Client: My target is a Flavobacteriaceae plasmid stabilization system protein: MNVEITEIAEKTFYQIISNYNDSKSAKFSSQTLSVIQMIAQNNHIGSKYKKTCFRKFLISNQVYLFYTIEKQTIYIALFWDNKRNPTELDVILNF

The starting antibody Fv is: VH: QVQLVQSGAEVKKPGASVKVSCKAFGYRFTVFYIHWVRQAPGQGLEWVGWIDPDNGDTNYAQKFQGRVTMTRDTSISTAYMELSRLRSDDTAVYYCARPLLRHFPLDIWGQGTMVTVSS VL: DIQMTQSPSSVSASVGDRVTIACRASESISGALNWYQQRPGKAPQLLIYAASNLQSGVPSRFSGSGSGTDFTLTINSLQPEDFATYYCQQYLRYPYTFGGGTKLEIK

Predicted starting complex, target first:
């Protein structure tokens, strides 16, 4: 399985860890990699998000990974902190 | 298939410089840091530094400050590491490697470039 | 700089044996430790990340444990392809540092 990261996913990942210390950043990264590997083994393990092509999976306490699978590639679309305004989520995903 | 492909072996004299290239395939080059790690013959691994290909920011191990320069050319998805004022103890295989993002493990490695420094 | 000390420097073992390799950090790195395998003439390959998580495609005979400063890589029931050099590496902060390596040789 190949992994692709969108520009938005990169930006939101760094936004989330911008307030983390080194230890918390390292832990979040390892949790993220574990989730990616679980998705590679079972592509539908994440919950379908509304009527979109996206699925979501909880990485930690309040952070979701949004993704799609096409062919043999996992497309990481967004890292979402649930403390953010939820109306922004649908705009970012470009429903 | 994601891979990193490095330039060929180099033989240099002490005091010269060497520039090793690392071309990325199968992924968006500007998203992922490129790390450089070297290994002297029969020895362990030593971290040299990284470059952020998006903006050209670098971080070098103190041992290499002033002698190493890391650059990139985003138009050809290629990172470079240049080491100047070469000494015999710079003889090593030089690897490029990438993590997925910051604080991720180095999961993709280039094949290595042997640099030999001899008089 | 976080110094990584690896022991033993070499191990002689037979196919089917159980081998344990130790790695110690000079200060707590929590769980920010990777293990790499390097076969002769090849680049290192990631085996274990975050002390105990197996990289995709790595056989279950490999396991990692530890937290803080003391870490262990265990290989159960050695196979011929396991004879290689093993490195631990901390990634808590820069500069990244590696253990000195453990060469696993056939007896």
């Amino acid at each position: 399985m190949n992994v692709e990261i969108t520009e938005i996913a990169e930006k939101t990942f760094y936004q989330i860890i911008s307030n983390y210390n080194d230890s918390k950043s390292a832990k979040f990264s390892s949790q993220t990699l574990s989730v990616i590997q679980m998705i590679a083994q079972n592509n539908h393990i994440g919950s379908k998000y509304k009527k979109t092509c996206f699925r979501k999976f909880l990485i930690s306490n309040q952070v979701y990974l949004f993704y799609t699978i096409e062919k043999q590639t996992i497309y990481i679309a967004l890292f979402w902190d649930n403390k953010r305004n939820p109306t922004e989520l649908d705009v970012i995903l470009n429903f | 298939q994601v891979q990193l492909v490095q330039s060929g072996a180099e033989v240099k004299k002490p005091g010269a410089s060497v520039k090793v290239s690392c071309k990325a395939f199968g992924y968006r080059f500007t998203v992922f840091y490129i790390h450089w790690v070297r290994q002297a013959p029969g020895q362990g691994l030593e971290w040299v530094g990284w470059i952020d290909p998006d903006n050209g920011d670098t971080n070098y191990a103190q041992k290499f400050q002033g002698r190493v320069t890391m650059t990139r050319d985003t138009s050809i998805s290629t990172a470079y590491m240049e080491l100047s004022r070469l000494r015999s103890d710079d003889t090593a295989v030089y690897y490029c490697a990438r993590p997925l993002l910051r604080h991720f493990p180095l999961d993709i490695w280039g094949q290595g470039t042997m640099v030999t420094v001899s008089s | 700089d976080i110094q990584m000390t690896q022991s033993p420097s070499s191990v002689s073992a037979s196919v089917g044996d159980r081998v344990t390799i130790a790695c110690r950090a000079s200060e707590s790195i929590s769980g920010a430790l990777n293990w790499y395998q390097q076969r002769p003439g090849k680049a290192p390959q990631l085996l274990i990340y975050a002390a105990s998580n197996l990289q995709s495609g790595v056989p279950s005979r490999f396991s990692g444990s530890g937290s803080g400063t003391d870490f262990t890589l265990t290989i159960n029931s050695l196979q011929p392809e396991d004879f290689a050099t093993y490195y631990c590496q901390q990634y808590l902060r820069y500069p990244y540092t590696f253990g000195g390596g453990t060469k696993l040789e056939i007896k």

Where do they meet?

Consultant: Mostly along the target's helices. CDR-H3 covers I5, F13, Y14 and L33, while the light chain reaches D22, S23 and Q37. Target residues have no prefix; antibody residues take H: or L:, numbered sequentially along each chain. All structures and outcomes here are computed predictions, with no binding measurements behind them. Each trial is compared with the baseline, the best design so far.

Client: Trial 1 is L:L92->Y, in CDR-L3, where leucine rests against D22.

Consultant: It ranks far worse, and no reliable pose emerges. The ring may be too bulky here.

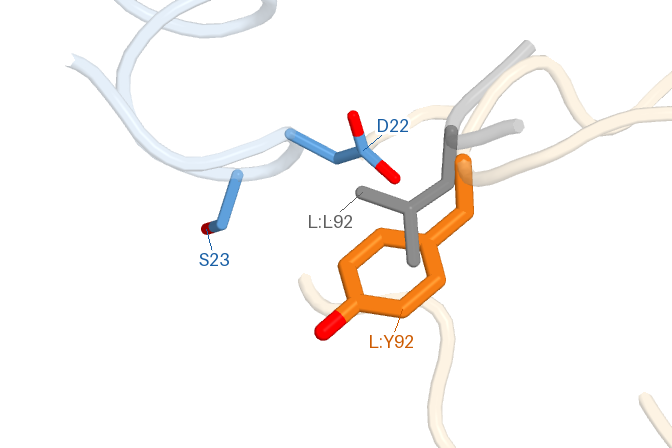
L:L92->Y overlaid on the earlier pose near D22 and S23, with the old side chain gray, the new orange and target residues blue. These views use one predicted model apiece and draw its polar contacts as dashes; some don't hold up in repeat predictions, and the text doesn't count them.

Client: Trial 2 is H:D52->R/H:D54->R. Neither CDR-H2 aspartate has a steady target contact.

Consultant: The pair ranks far better and becomes the baseline. Both arginines form salt bridges with E10, although H:R54 also approaches the positive K11. Replacing negative charges with positive ones near a glutamate probably explains the gain, but their individual contributions are unknown.

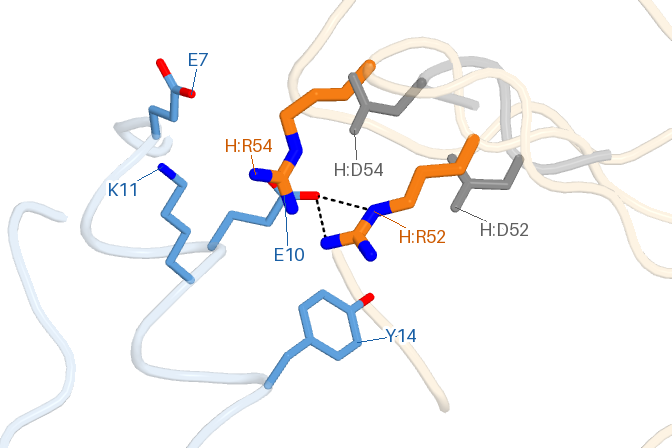
H:D52->R/H:D54->R with E7, E10, K11 and Y14.

Client: What about L:Y49->M? This framework tyrosine touches L33 and hydrogen-bonds to S34 and Q37.

Consultant: The calculation strongly disfavors it and cannot place the antibody reliably. Methionine lacks the ring and hydroxyl that likely secure this edge.

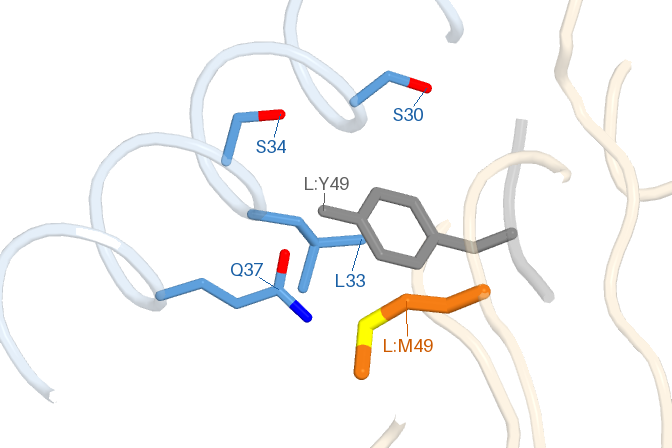
L:Y49->M with S30, L33, S34 and Q37.

Client: Trial 4 is H:L101->Y, in CDR-H3. The leucine sits among I5, E10, F13, Y14 and F79.

Consultant: It is far inferior by the score, with no dependable pose. This largely hydrophobic pocket probably cannot accommodate tyrosine.

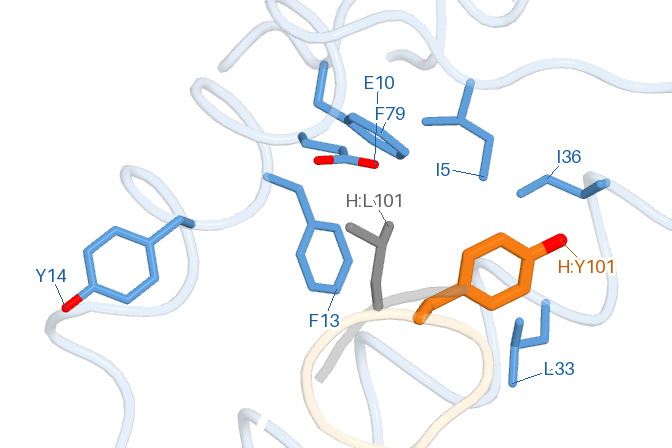
H:L101->Y amid I5, E10, F13, Y14 and F79.

Client: And L:Y91->F, where CDR-L3 meets A26?

Consultant: That ranks better and is carried forward. The ring still meets A26, and shedding a hydroxyl may suit that nonpolar neighbor. Elsewhere, H:R28 gains a salt bridge with E4, H:Y33 hydrogen-bonds to Y14, and H:R54 leaves K11, so the cause need not be local.

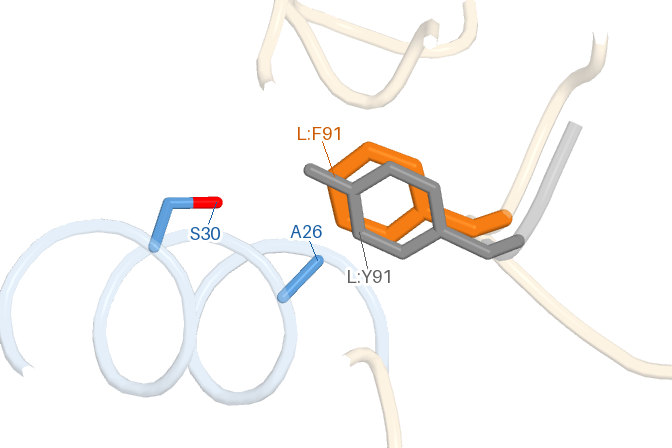
L:Y91->F beside A26 and S30.

Client: Trial 6, H:R28->E, reverses the CDR-H1 charge now paired with E4.

Consultant: It ranks worse. Glutamate finds no lasting partner, and the hydrogen bond from H:Y33 to Y14 also goes. An acid presumably suits this acidic stretch poorly.

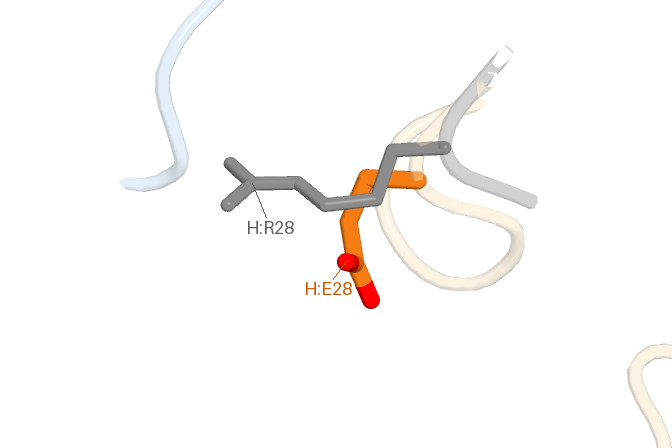
H:R28->E, with the earlier binder overlaid on the new pose and no target residue close enough to draw.

Client: How about L:R93->K? That CDR-L3 arginine only grazes D22.

Consultant: The ranking is essentially unchanged, so arginine stays. Lysine grazes D22 too, suggesting that either positive side chain serves.

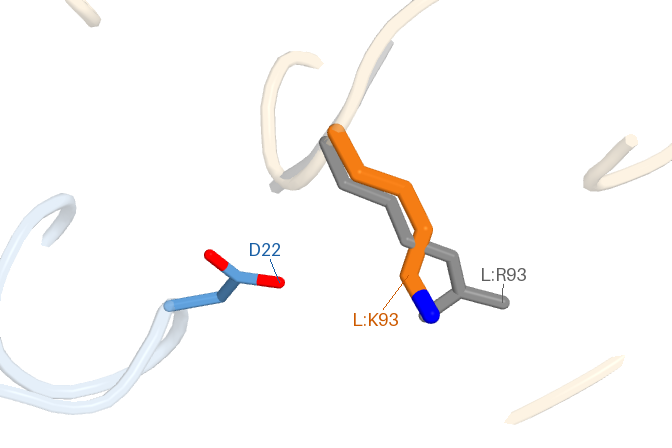
L:R93->K beside D22.

Client: Trial 8 is H:R54->H. The arginine forms salt bridges with E7 and E10 and hydrogen-bonds to the I5 backbone.

Consultant: This ranks far worse. Histidine loses those contacts and merely brushes K11. Shorter and mostly neutral, it probably cannot engage the two glutamates.

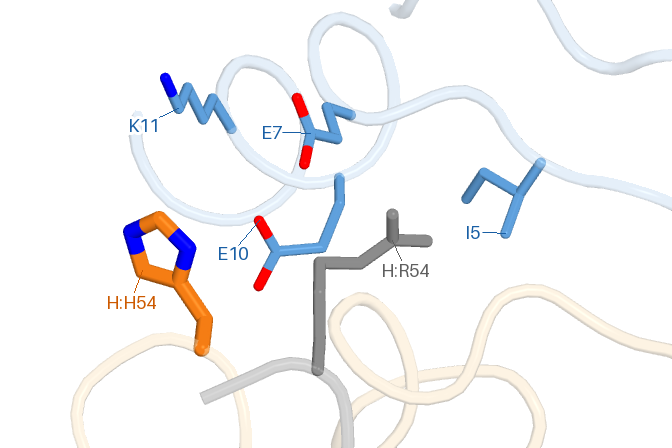
H:R54->H with I5, E7, E10 and K11.

Client: What does H:F104->I do? This CDR-H3 ring lies against F13, S29, T32 and L33.

Consultant: It is heavily disfavored by the calculation, leaving the pose uncertain. Isoleucine is hydrophobic too, so the ring's size and flat shape seem to matter.

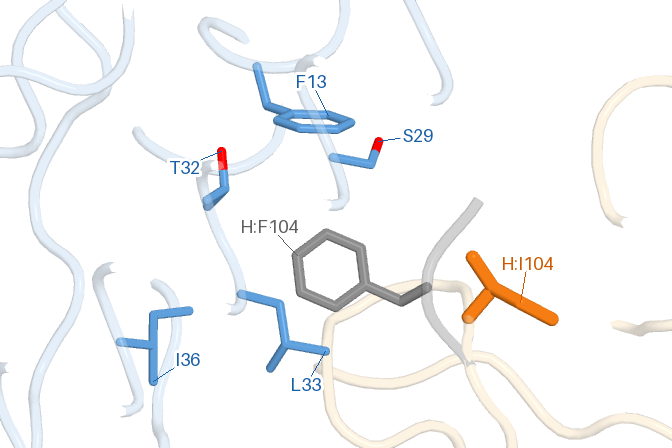
H:F104->I overlaid on the earlier pose, with F13, S29, T32 and L33.

Client: Trial 10 combines H:R54->D/L:L92->Y. The arginine pairs with E7 and E10; the leucine touches D22 and S23.

Consultant: The combination ranks far worse and yields no trustworthy pose. Aspartate probably repels the glutamates, but the tyrosine was already disfavored alone, so the loss cannot be apportioned.

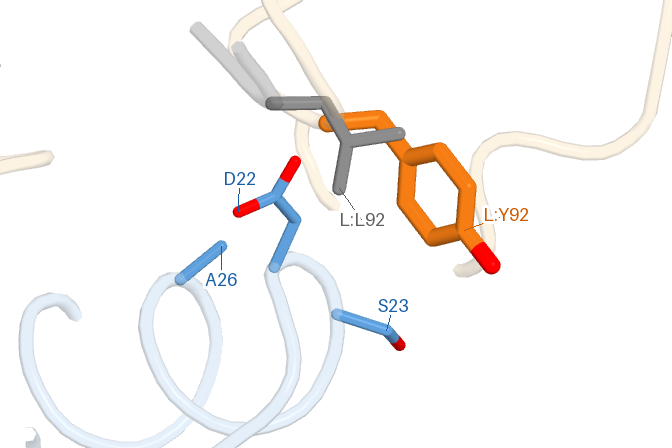
L:L92->Y with D22, S23 and A26.

Client: Trial 11 is H:F104->T, replacing the ring against F13, S29, T32 and L33.

Consultant: By the score it is far inferior, without a settled pose. Small, polar threonine likely leaves that hollow underfilled.

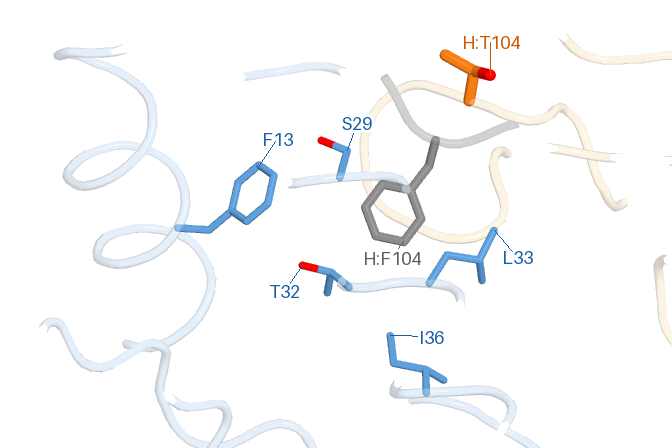
H:F104->T overlaid on the earlier pose, with F13, S29, T32 and L33.

Client: And L:L92->T, at the leucine touching D22 and S23?

Consultant: It ranks far worse, and the antibody's placement is unreliable. Excess bulk cannot explain this one, so the position may need leucine's particular shape.

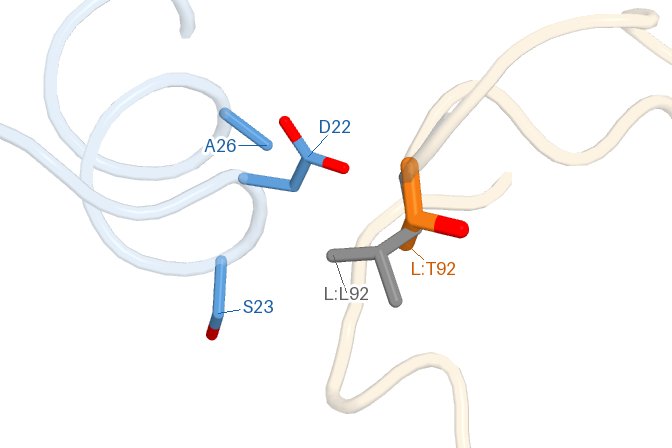
L:L92->T near D22, S23 and A26.

Client: Trial 13 is H:F32->Y, in CDR-H1. The phenylalanine now just brushes V3.

Consultant: The calculation favors it, and it joins the baseline. Tyrosine lies against I5 and hydrogen-bonds to its backbone, plausibly anchoring the loop through the added hydroxyl. H:L100 gains contact with I5, and H:L101 with E10 and F79, although H:R28 loses its bridge to E4.

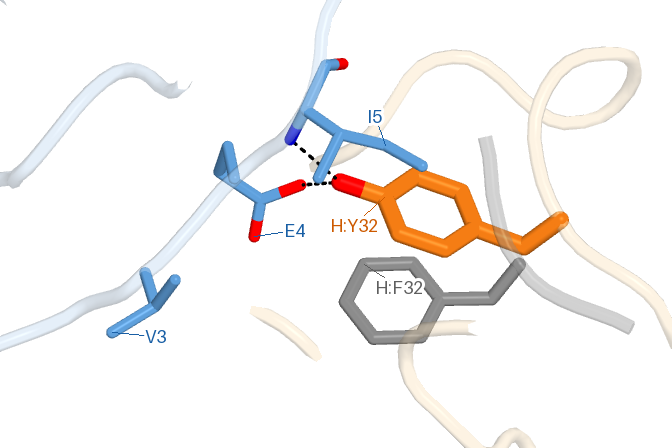
H:F32->Y near V3, E4 and I5, with the earlier binder overlaid on the new pose.

Client: What about L:L92->N, again at the contact with D22 and S23?

Consultant: It ranks worse. Asparagine keeps S23 but loses D22. It branches where leucine does, which may explain why a pose survives, though the baseline has also changed since the tyrosine and threonine trials.

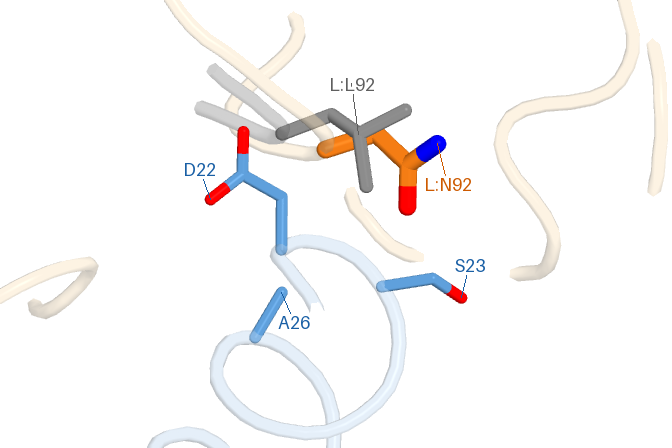
L:L92->N near D22, S23 and A26.

Client: Trial 15 is H:V31->W/H:R102->K. The CDR-H1 valine touches I5 and E7. The CDR-H3 arginine lies along Y14 and I17, forms a salt bridge with D22, and hydrogen-bonds through its backbone to S29.

Consultant: Together they rank far worse. Tryptophan keeps valine's contacts and adds T6, while lysine retains all but the D22 bridge. H:H103 also loses S25, and H:Y33 loses Y14. Lysine's shorter reach or tryptophan's bulk could be responsible.

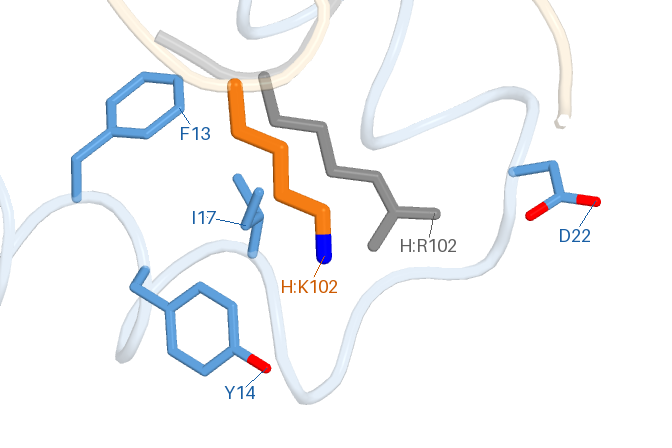
H:R102->K with F13, Y14, I17 and D22.

Client: Trial 16 is H:H103->Y/H:F104->T. The histidine hydrogen-bonds to S25 and touches A26; the phenylalanine contacts F13, S29, T32 and L33.

Consultant: The pair is inferior by the score. Tyrosine touches I17 and S25 without the hydrogen bond, threonine keeps only L33, and H:R102 loses its D22 bridge. CDR-H3 appears less snugly seated.

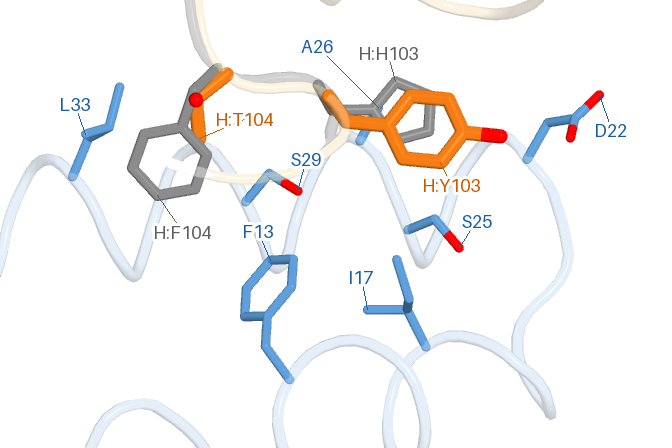
H:H103->Y/H:F104->T with F13, I17, S25, A26 and L33.

Client: What of H:Y33->W/L:L54->P? The CDR-H1 tyrosine rests on Y14, and the CDR-L2 leucine hardly reaches Q37.

Consultant: It ranks about level, so the baseline stands. Tryptophan keeps Y14 and adds a hydrogen bond to E10, while proline remains marginal. The contacts do not explain why the extra bond brings no net gain.

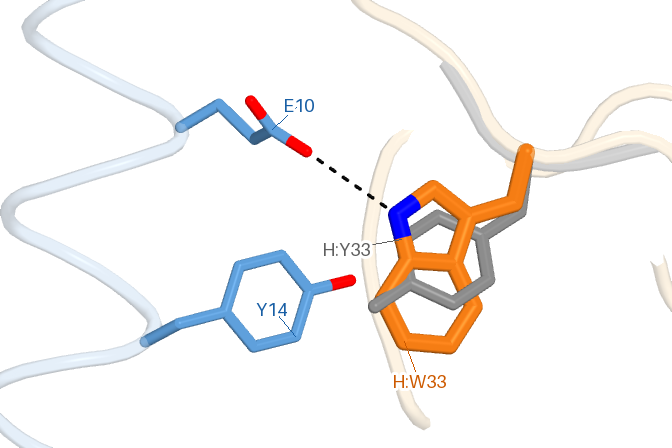
H:Y33->W beside E10 and Y14.

Client: Trial 18 puts H:F104->T alone on this baseline, where the ring still meets F13, S29, T32 and L33.

Consultant: It ranks far worse, with no credible pose. The milder loss in trial 16 suggests that H:H103->Y partly cushions removal of the ring, perhaps through its contact with I17.

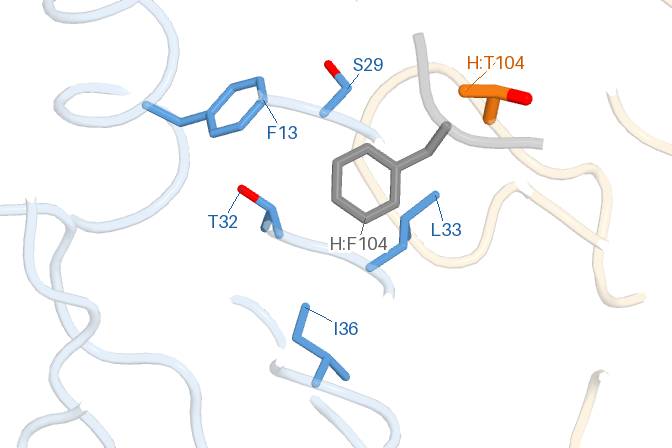
H:F104->T amid F13, S29, T32, L33 and I36.

Client: Which design ranks best overall?

Consultant: The one carrying H:F32->Y/H:D52->R/H:D54->R/L:Y91->F. It ranks far better than the start, and its interface is predicted with confidence.

Its sequence is: VH: QVQLVQSGAEVKKPGASVKVSCKAFGYRFTVYYIHWVRQAPGQGLEWVGWIRPRNGDTNYAQKFQGRVTMTRDTSISTAYMELSRLRSDDTAVYYCARPLLRHFPLDIWGQGTMVTVSS VL: DIQMTQSPSSVSASVGDRVTIACRASESISGALNWYQQRPGKAPQLLIYAASNLQSGVPSRFSGSGSGTDFTLTINSLQPEDFATYYCQQFLRYPYTFGGGTKLEIK

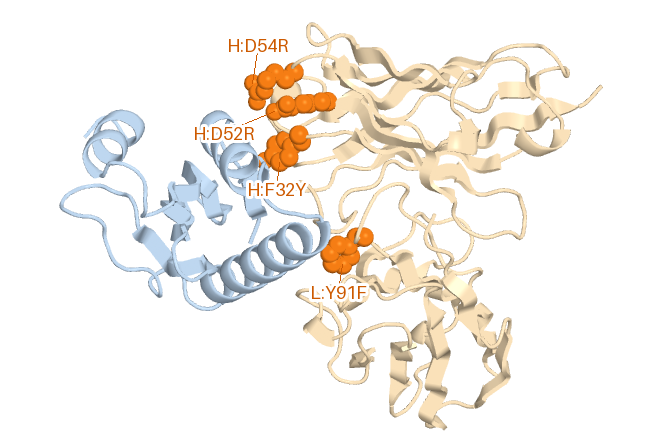
The whole final complex, with the target pale blue, the binder pale orange and side chains that differ from the start as orange spheres.

Client: So what does this target want from a binder?

Consultant: The predictions favor a closely fitted hydrophobic center: leucine at H:101 against I5, F13 and F79, and phenylalanine at H:104 against F13 and L33. Around it they favor positive charge facing the target's acids, with H:R52 and H:R54 at E10, H:R28 and H:R54 at E7, and probably H:R102 at D22.

Tyrosine is preferred where it finds a hydrogen-bond partner, as H:Y32 does at the I5 backbone and L:Y49 at S34. Phenylalanine is preferred at L:91 beside A26, and leucine at L:92 beside D22 and S23.

For predicted binding, avoid acids facing the glutamate patch, histidine at H:54, tyrosine at H:101, losing the rings at H:104 or L:49, and reshaping L:L92.